# Side-chain recognition between a nanobody and an ApaG domain

The target was an ApaG domain-containing protein from Verrucomicrobiota.

Target sequence: MASVTGPTPLVLANVQPTGKELPGLRVTVDKVVHHRDVNFPPETPHAFVYFLTISNLSQETVKLLGRKWIIRAPDGTIEIVEGDGIVGETPTLPPGEKFSYNSYHLAGGPLTAEGSFHGTTQSGERIYTRIPVFALTPPSDPS

Starting nanobody, numbered sequentially along the chain: EVQLVESGGGVVQPGGSLRLSCVASRIPLSNSAIAWYRQTPGNQRDWLATIFYRDTTLYADSVKGRFTVSRDNAKNTVYLQMNSLRPEDTALYYCRDIKYDYWGQGTLVTVSS

Predicted complex (target, then binder):
């Protein structure tokens, strides 16, 4: 994973060497919607809107600081997107709390997405949670 | 039941402005993505703009720079500000909640002298 570049390289360096997966910090992919329209750029005619929830079922208070996305095409092409914040926020989640959001991805064809969110506990321990793999697949026949 | 209600349509001269509103009941718009469409008789609905979480936006090229989507979460309302209106902007305008796939009934905009 040496070719990752982004607007916030410091966050990437801090997460990868020392972070550990926090049991009970969970990501759910609530919904993925194909938002197709003829007015999108021709090279990326698909917009996928995804809805995620990050639930803190651990005993730690967590501050989420950033994300890493791994997006794969069927031909083996990989795009990596990293940066500070989650949709521009760094939410703090006490035990039992959750954070839900939506965003979009423009695509030329079918993709898969996965990745991680990272942050710190109240004691300053670096942690992450994985984003389950989900599909960004245009319908096979238009409806 | 969930309802989306558009308002603010009317008759305006070319070059004029209108602001449309989309108000939701029984669902919070803050956690959804809301899109604006328009439709002329005999045609499919054309997508215009979408607002996502924390006011990230996308626009169709035909309206970029003239139309602006915004949101007031306290009023559970999404707005479409339409500037520099042209006769070809005459249409029935709809909002759509993408998460739940609900549509409003539409509000008519007529641009004519």
């Amino acid at each position: 994973m040496a070719s990752v570049t982004g607007p916030t390289p410091l966050v990437l360096a801090n997460v990868q060497p020392t972070g550990k997966e926090l049991p009970g910090l969970r990501v759910t992919v609530d919904k993925v919607v194909h938002h197709r329209d003829v007015n999108f750029p021709p090279e990326t005619p698909h917009a996928f809107v995804y809805f995620l929830t990050i639930s803190n079922l651990s005993q730690e208070t967590v501050k989420l600081l950033g994300r890493k996305w791994i997006i794969r095409a069927p031909d083996g092409t990989i795009e990596i997107v990293e940066g500070d914040g989650i949709v521009g926020e760094t939410p703090t989640l006490p035990p039992g709390e959750k954070f839900s959001y939506n965003s979009y991805h423009l695509a030329g064809g079918p993709l898969t997405a996965e990745g991680s969110f990272h942050g710190t506990t109240q004691s300053g321990e670096r942690i992450y949670t994985r984003i389950p793999v989900f599909a960004l697949t245009p319908p096979s026949d238009p409806s | 039941e969930v309802q989306l209600v558009e308002s603010g349509g009317g008759v305006v001269q070319p070059g004029g402005s209108l602001r449309l509103s989309c108000v939701a009941s029984r669902i919070p718009l803050s956690n959804s993505a809301i899109a604006w469409y328009r439709q002329t008789p005999g045609n499919q609905r054309d997508w215009l703009a979408t607002i996502f979480y924390r006011d990230t936006t996308l626009y169709a090229d035909s309206v970029k720079g003239r139309f602006t989507v915004s949101r007031d979460n306290a009023k559970n309302t999404v707005y479409l500000q339409m500037n520099s209106l042209r006769p070809e902007d005459t249409a029935l305008y709809y909002c759509r909640d993408i998460k739940y796939d609900y549509w409003g009934q539409g509000t008519l905009v007529t641009v004519s002298s």

All structures and binding effects described here were computed, not measured.

## CDR2 and neighbouring side chains

When Tyr53Arg was applied to the binder's CDR2, contact with the target was predicted to weaken sharply. The tyrosine had packed against target Val87, Glu89, Phe99, Tyr101 and Asn102 and hydrogen-bonded to Glu89. Arginine formed a salt bridge with Glu89, but the packing on Val87 and Asn102 disappeared and the binder shifted. A charge pair apparently could not replace the ring's fit, and the starting design remained the baseline.

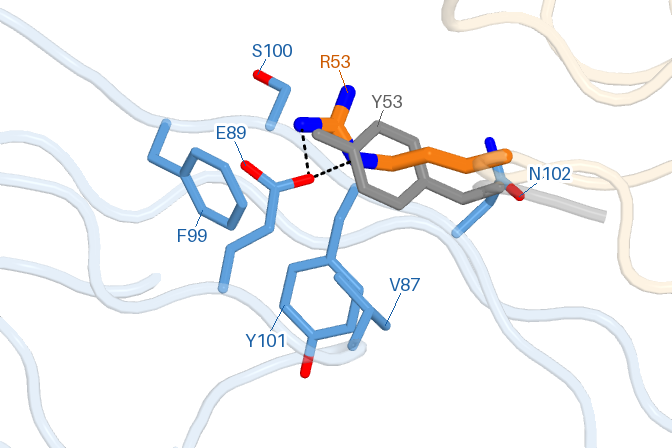
Tyr53Arg near target Val87, Glu89, Phe99, Tyr101 and Asn102, with the old side chain in gray, the new one in orange and target residues in blue. Throughout, dashed lines are the polar contacts of just the one model drawn; only those that persist from model to model count as bonds in the text.

As far as binding the target went, Ala33Gln in CDR1 was predicted to be highly detrimental. The alanine's methyl group had rested against target Phe51, whereas with glutamine no reliable arrangement of the complex emerged. A longer, polar side chain may have been hard to accommodate so close to that ring.

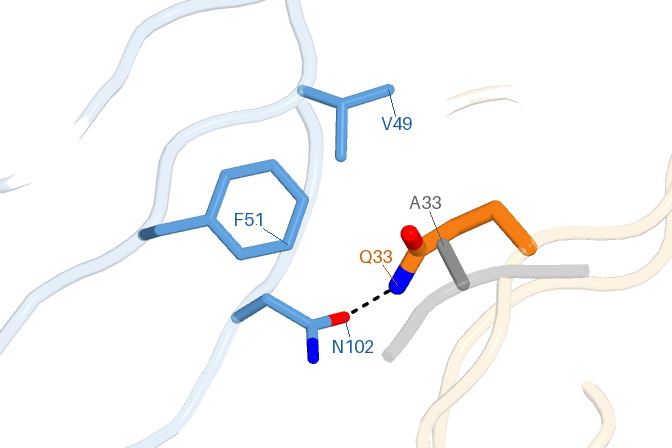
Ala33Gln beside target Val49, Phe51 and Asn102.

All told, the Leu58Arg variant was expected to bind far more weakly. This CDR2 leucine had lain against target Phe40 and Tyr104. Arginine kept Tyr104 and reached Leu106 but left Phe40, and binder Ser32 and Thr50 lost hydrogen bonds to the target. A charged group probably suited this hydrophobic patch poorly.

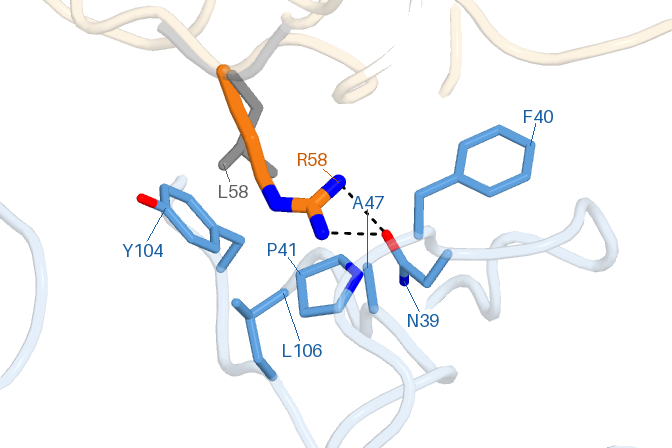
Leu58Arg with target Phe40, Tyr104 and Leu106.

When Phe52Asn was introduced in CDR2, predicted binding fell steeply. The phenylalanine had covered target Val49 and Tyr104, and the variant could not be placed on the target with confidence. A small amide likely offered too little nonpolar surface for these neighbours.

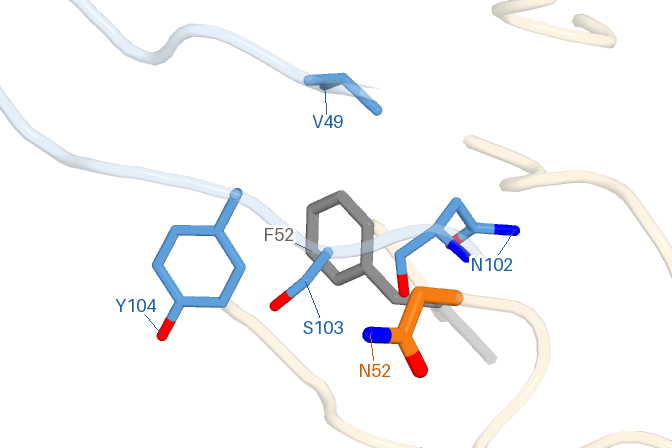
Phe52Asn, overlaid on the earlier design's pose, near target Val49 and Tyr104.

The pairing of Leu58Met with Arg96His in CDR3 was computed to be very detrimental. Methionine preserved the packing on target Phe40 and Tyr104. Histidine made no lasting contact, although the arginine had only grazed target His35, and the backbone of binder Ser32 lost its hydrogen bond to target Asn102. These modest changes did not explain so large a drop, and neither swap could be singled out.

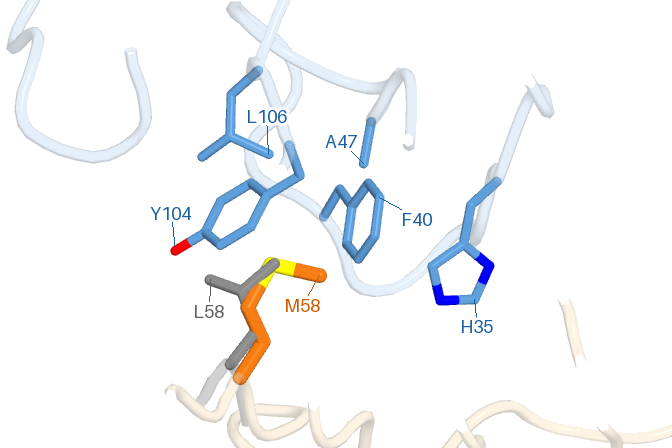
Leu58Met among target Phe40, Tyr104 and Leu106.

## Around target His35 and the nearby hydrophobic surface

Overall, the Ala35Phe variant was predicted to bind about as well as the baseline. The CDR1 alanine had scarcely reached target His35, while phenylalanine packed against both His35 and Val49. Binder Tyr37 gained a hydrogen bond to His35 as binder Thr50 lost one. The site evidently had room for a ring, but gains and losses seemed to cancel, and the swap was not kept.

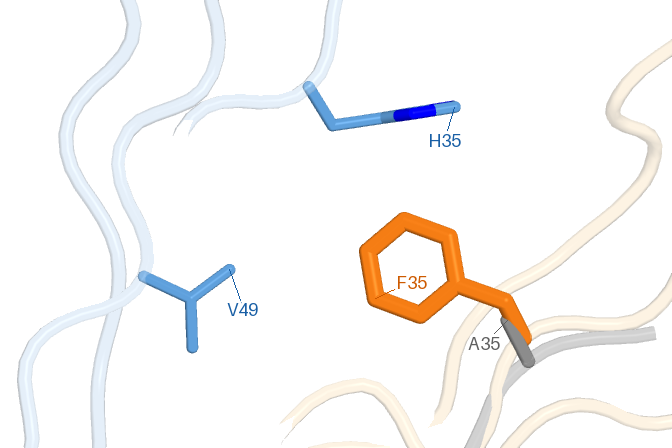
Ala35Phe beside target His35 and Val49.

When Leu58Phe and Ile98Thr were applied together, the interaction was predicted to weaken greatly. Leu58 had packed on target Phe40 and Tyr104, and Ile98 in CDR3 on target Val33 and His35. The variant yielded no trustworthy model of the complex. Either extra bulk at 58 or added polarity at 98 could have been responsible.

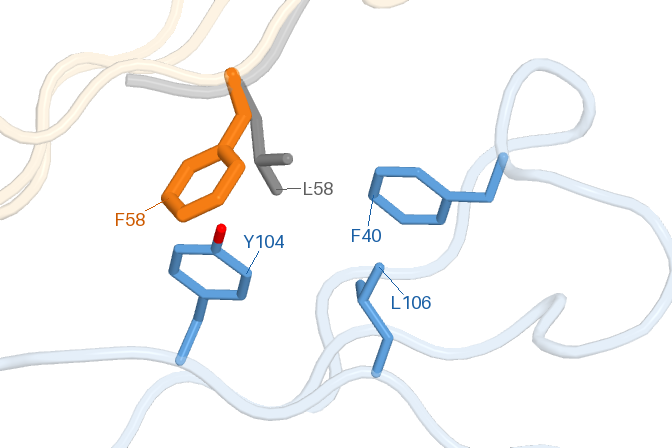
Leu58Phe, overlaid on the earlier design's pose, near target Phe40, Tyr104 and Leu106.

For predicted binding, Phe52Ala with Ile98Val was strongly unfavorable. Alanine gave up target Val49 and Tyr104 and merely brushed Asn102. Valine retained target Val33, traded His35 for Phe51 and made a backbone hydrogen bond to Lys31. New contacts with target Asp30 and Asp37 did not compensate. Lost hydrophobic bulk at 52 was a plausible cause, though the swaps were not tested separately.

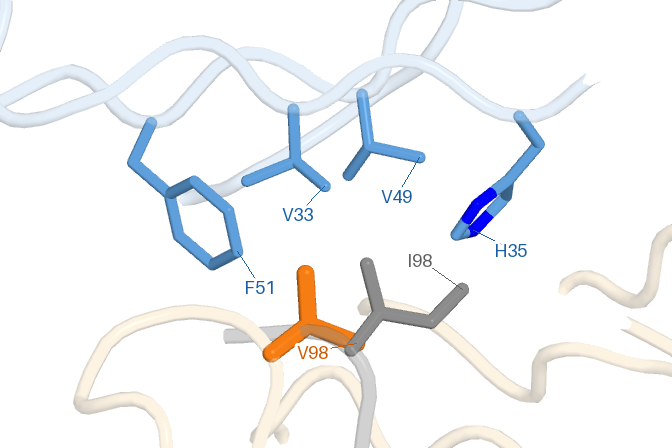
Ile98Val with target Val33, His35, Val49 and Phe51.

All told, the variant carrying Thr56Ile and Ile98Leu was predicted to bind more strongly. Leucine kept target Val33 and His35, extended to Val49 and Phe51, and hydrogen-bonded through its backbone to Lys31. Position 56 in CDR2 only skimmed target Tyr104, before and after. Binder Ala33, Phe52 and Arg54 also gained contacts. Leucine, branching farther from the backbone than isoleucine, may have filled the surface better, but the credit belonged to the pair. Both swaps entered the baseline.

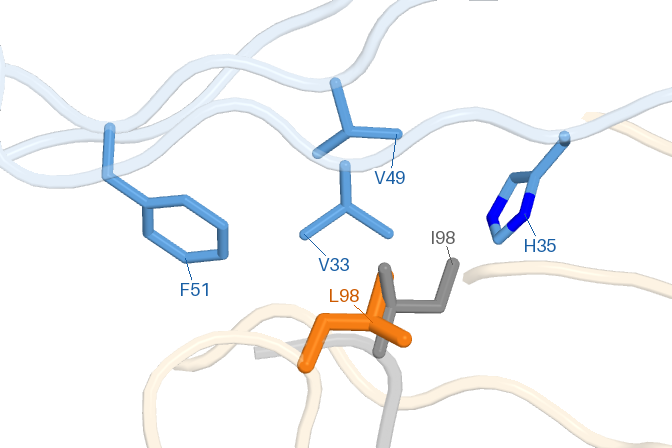
Ile98Leu against target Val33, His35, Val49 and Phe51.

## The CDR2 tip and target Val87 to Glu89

When Phe52Trp and Tyr53Leu were applied to this baseline, predicted binding dropped sharply. Phe52 had been packing on target Val49, Ser103 and Tyr104, and Tyr53 on the site around target Glu89 and Tyr101. No dependable pose was found for the variant. Tryptophan might have crowded its site, leucine might have underfilled the other, or both.

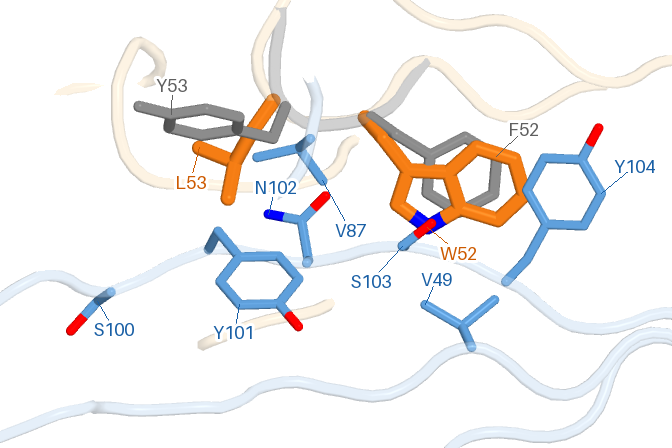
Phe52Trp and Tyr53Leu, overlaid on the earlier design's pose, with target Val49, Val87, Tyr101, Asn102 and Tyr104.

As far as binding went, Arg54Lys was computed to be roughly neutral. Lysine preserved the packing and salt bridge with target Glu89 but lacked arginine's hydrogen bond to the backbone of target Val87. Either long, positive side chain appeared adequate beside this acidic loop, and the baseline kept arginine.

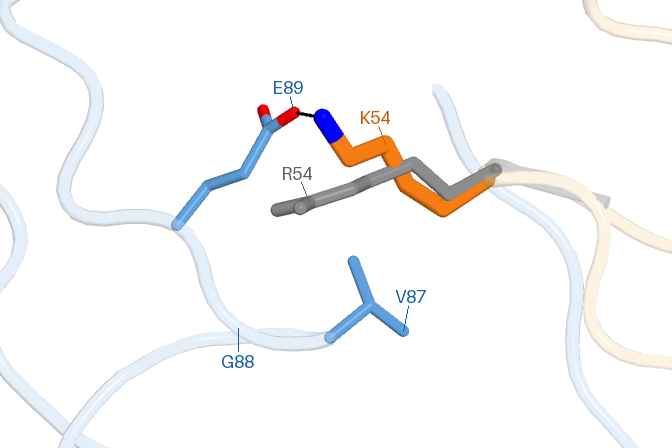
Arg54Lys beside target Val87, Gly88 and Glu89.

Taken together, Tyr53Leu and Thr57Ala gave a variant expected to bind much more weakly. Leucine still packed on target Tyr101 and Asn102, but lost Val87, Glu89, Phe99 and the tyrosine's hydrogen bonds. Thr57 had made only glancing contact with target Tyr104, and alanine made none that persisted. The missing ring and hydroxyl seemed the likelier cause, although the second swap could not be excluded.

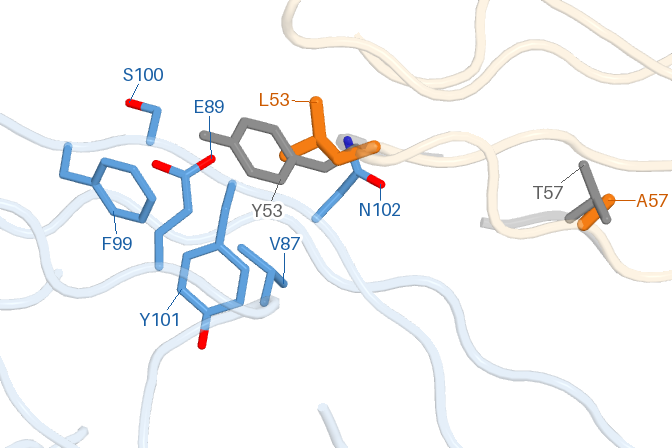
Tyr53Leu and Thr57Ala, with target Val87, Glu89, Phe99, Tyr101 and Asn102.

## The face spanning target His35, Val49 and Tyr104

When Ala35Lys and Ile56Ala were combined, binding was predicted to weaken. Lysine packed on target His35, which binder Leu98 no longer did, and shortening residue 56 removed its light touch on target Tyr104. The lysine may have brought an unpaired charge into largely nonpolar surroundings, but this variant could not separate the two effects.

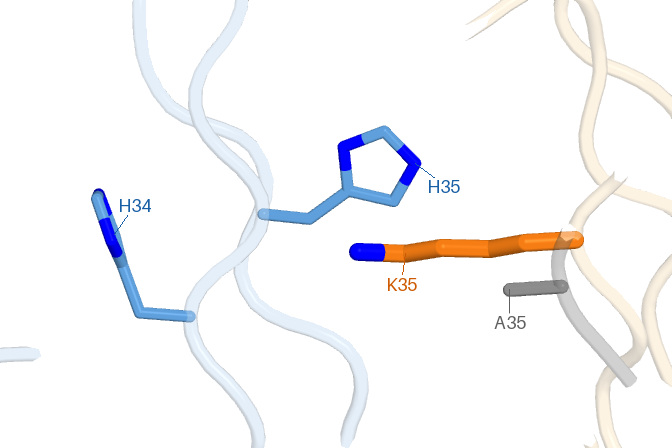
Ala35Lys beside target His34 and His35.

For binding the target, Phe52Leu was predicted to be beneficial. Leucine maintained the packing on target Val49 and Tyr104 while giving up Ser103. Binder Ile56 now packed on Tyr104 too, and binder Tyr59 and Asp61 formed backbone-to-backbone hydrogen bonds with target Asn39 and Asp37, respectively. A somewhat smaller side chain that was still hydrophobic may have let the neighbouring segment settle closer. The swap joined the baseline.

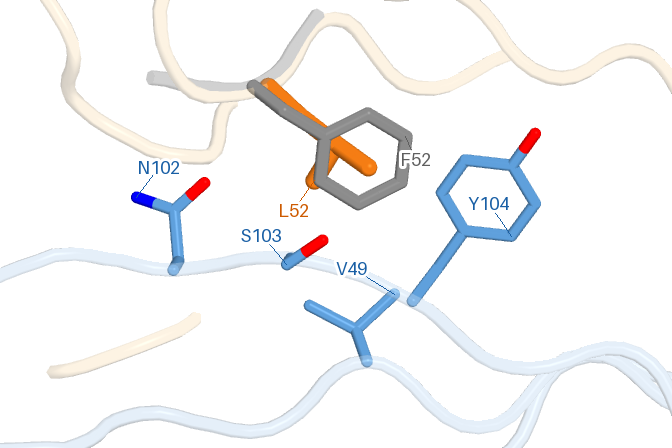
Phe52Leu with target Val49, Asn102, Ser103 and Tyr104.

All told, the variant with Ala35Lys alone was predicted to bind far more weakly than this baseline. Alanine had sat just within reach of target His35, and with lysine the complex had no convincing arrangement. Since phenylalanine had been tolerated here in the starting design, charge was a likelier problem than size.

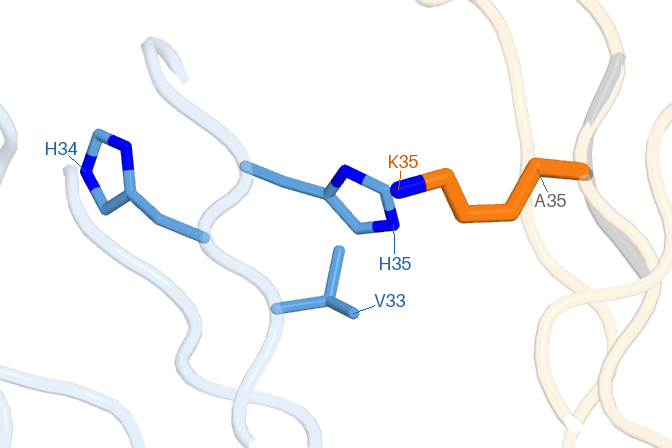
Ala35Lys, overlaid on the earlier design's pose, near target Val33, His34 and His35.

## The sites at target Tyr101 and Lys31

When Tyr53Leu was applied with Asp101Glu in CDR3, predicted binding weakened severely. Glutamate formed a salt bridge with target Lys31, which the shorter aspartate had hardly reached. Leucine kept only its packing on target Tyr101 and a backbone hydrogen bond to Asn102, and the backbone-to-backbone bonds of binder Tyr59 and Asp61 were lost. The new charge pair apparently could not offset these losses, and its value alone remained unknown.

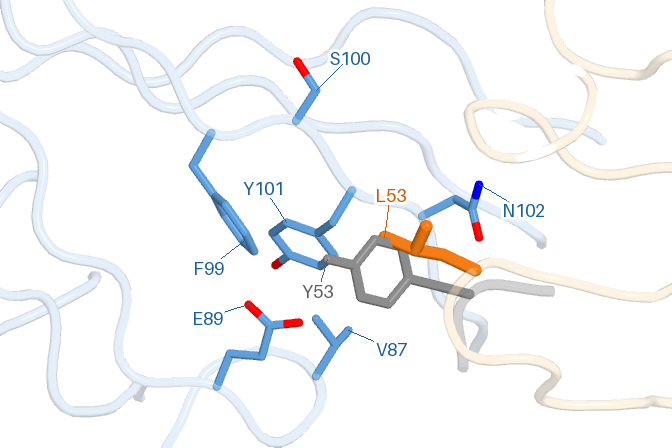
Tyr53Leu with target Val87, Glu89, Phe99, Tyr101 and Asn102.

## What the target asks of a binder

The best design carried Phe52Leu, Thr56Ile and Ile98Leu. Its interface was modelled with confidence, and it was predicted to bind far better than the starting nanobody.

Final sequence: EVQLVESGGGVVQPGGSLRLSCVASRIPLSNSAIAWYRQTPGNQRDWLATILYRDITLYADSVKGRFTVSRDNAKNTVYLQMNSLRPEDTALYYCRDLKYDYWGQGTLVTVSS

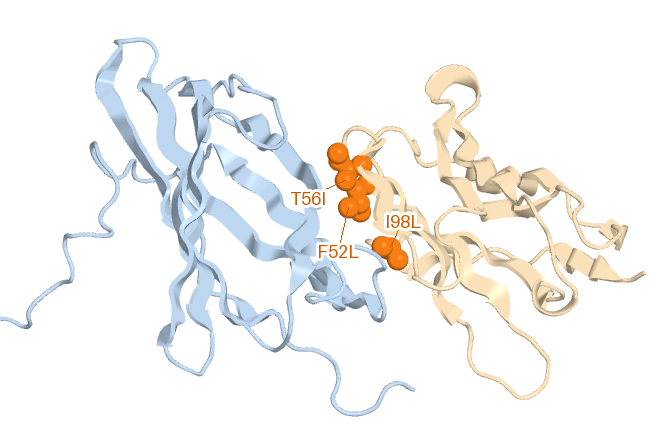
The final complex, with the target in pale blue, the binder in pale orange and the side chains that differ from the start as orange spheres.

The predictions favored well-fitted hydrophobic side chains across the middle of the interface: binder Leu52 against target Val49 and Tyr104, Ile56 and Leu58 against Tyr104, and Leu98 against Val33, His35 and Phe51. Of the three retained swaps, only Phe52Leu was tested alone. They also favored a small Ala33 beside target Phe51, and Tyr53, whose ring and hydroxyl served the site around target Val87, Glu89 and Tyr101. Every variant lacking that tyrosine fared much worse.

Polar contacts completed the modelled interface. Binder Trp47 and Thr50 hydrogen-bonded to target His35, binder Lys99 paired with target Asp30, and the backbones of binder Tyr59 and Asp61 engaged the target loop from Asp37 to Asn39. Position 54 accepted either arginine or lysine.

The predictions disfavored a positive charge at binder position 35, 53 or 58, glutamine at 33 and asparagine at 52. Variants with alanine or tryptophan at 52 also did poorly, though each carried a second swap. On this target, a new salt bridge was not predicted to make up for lost packing.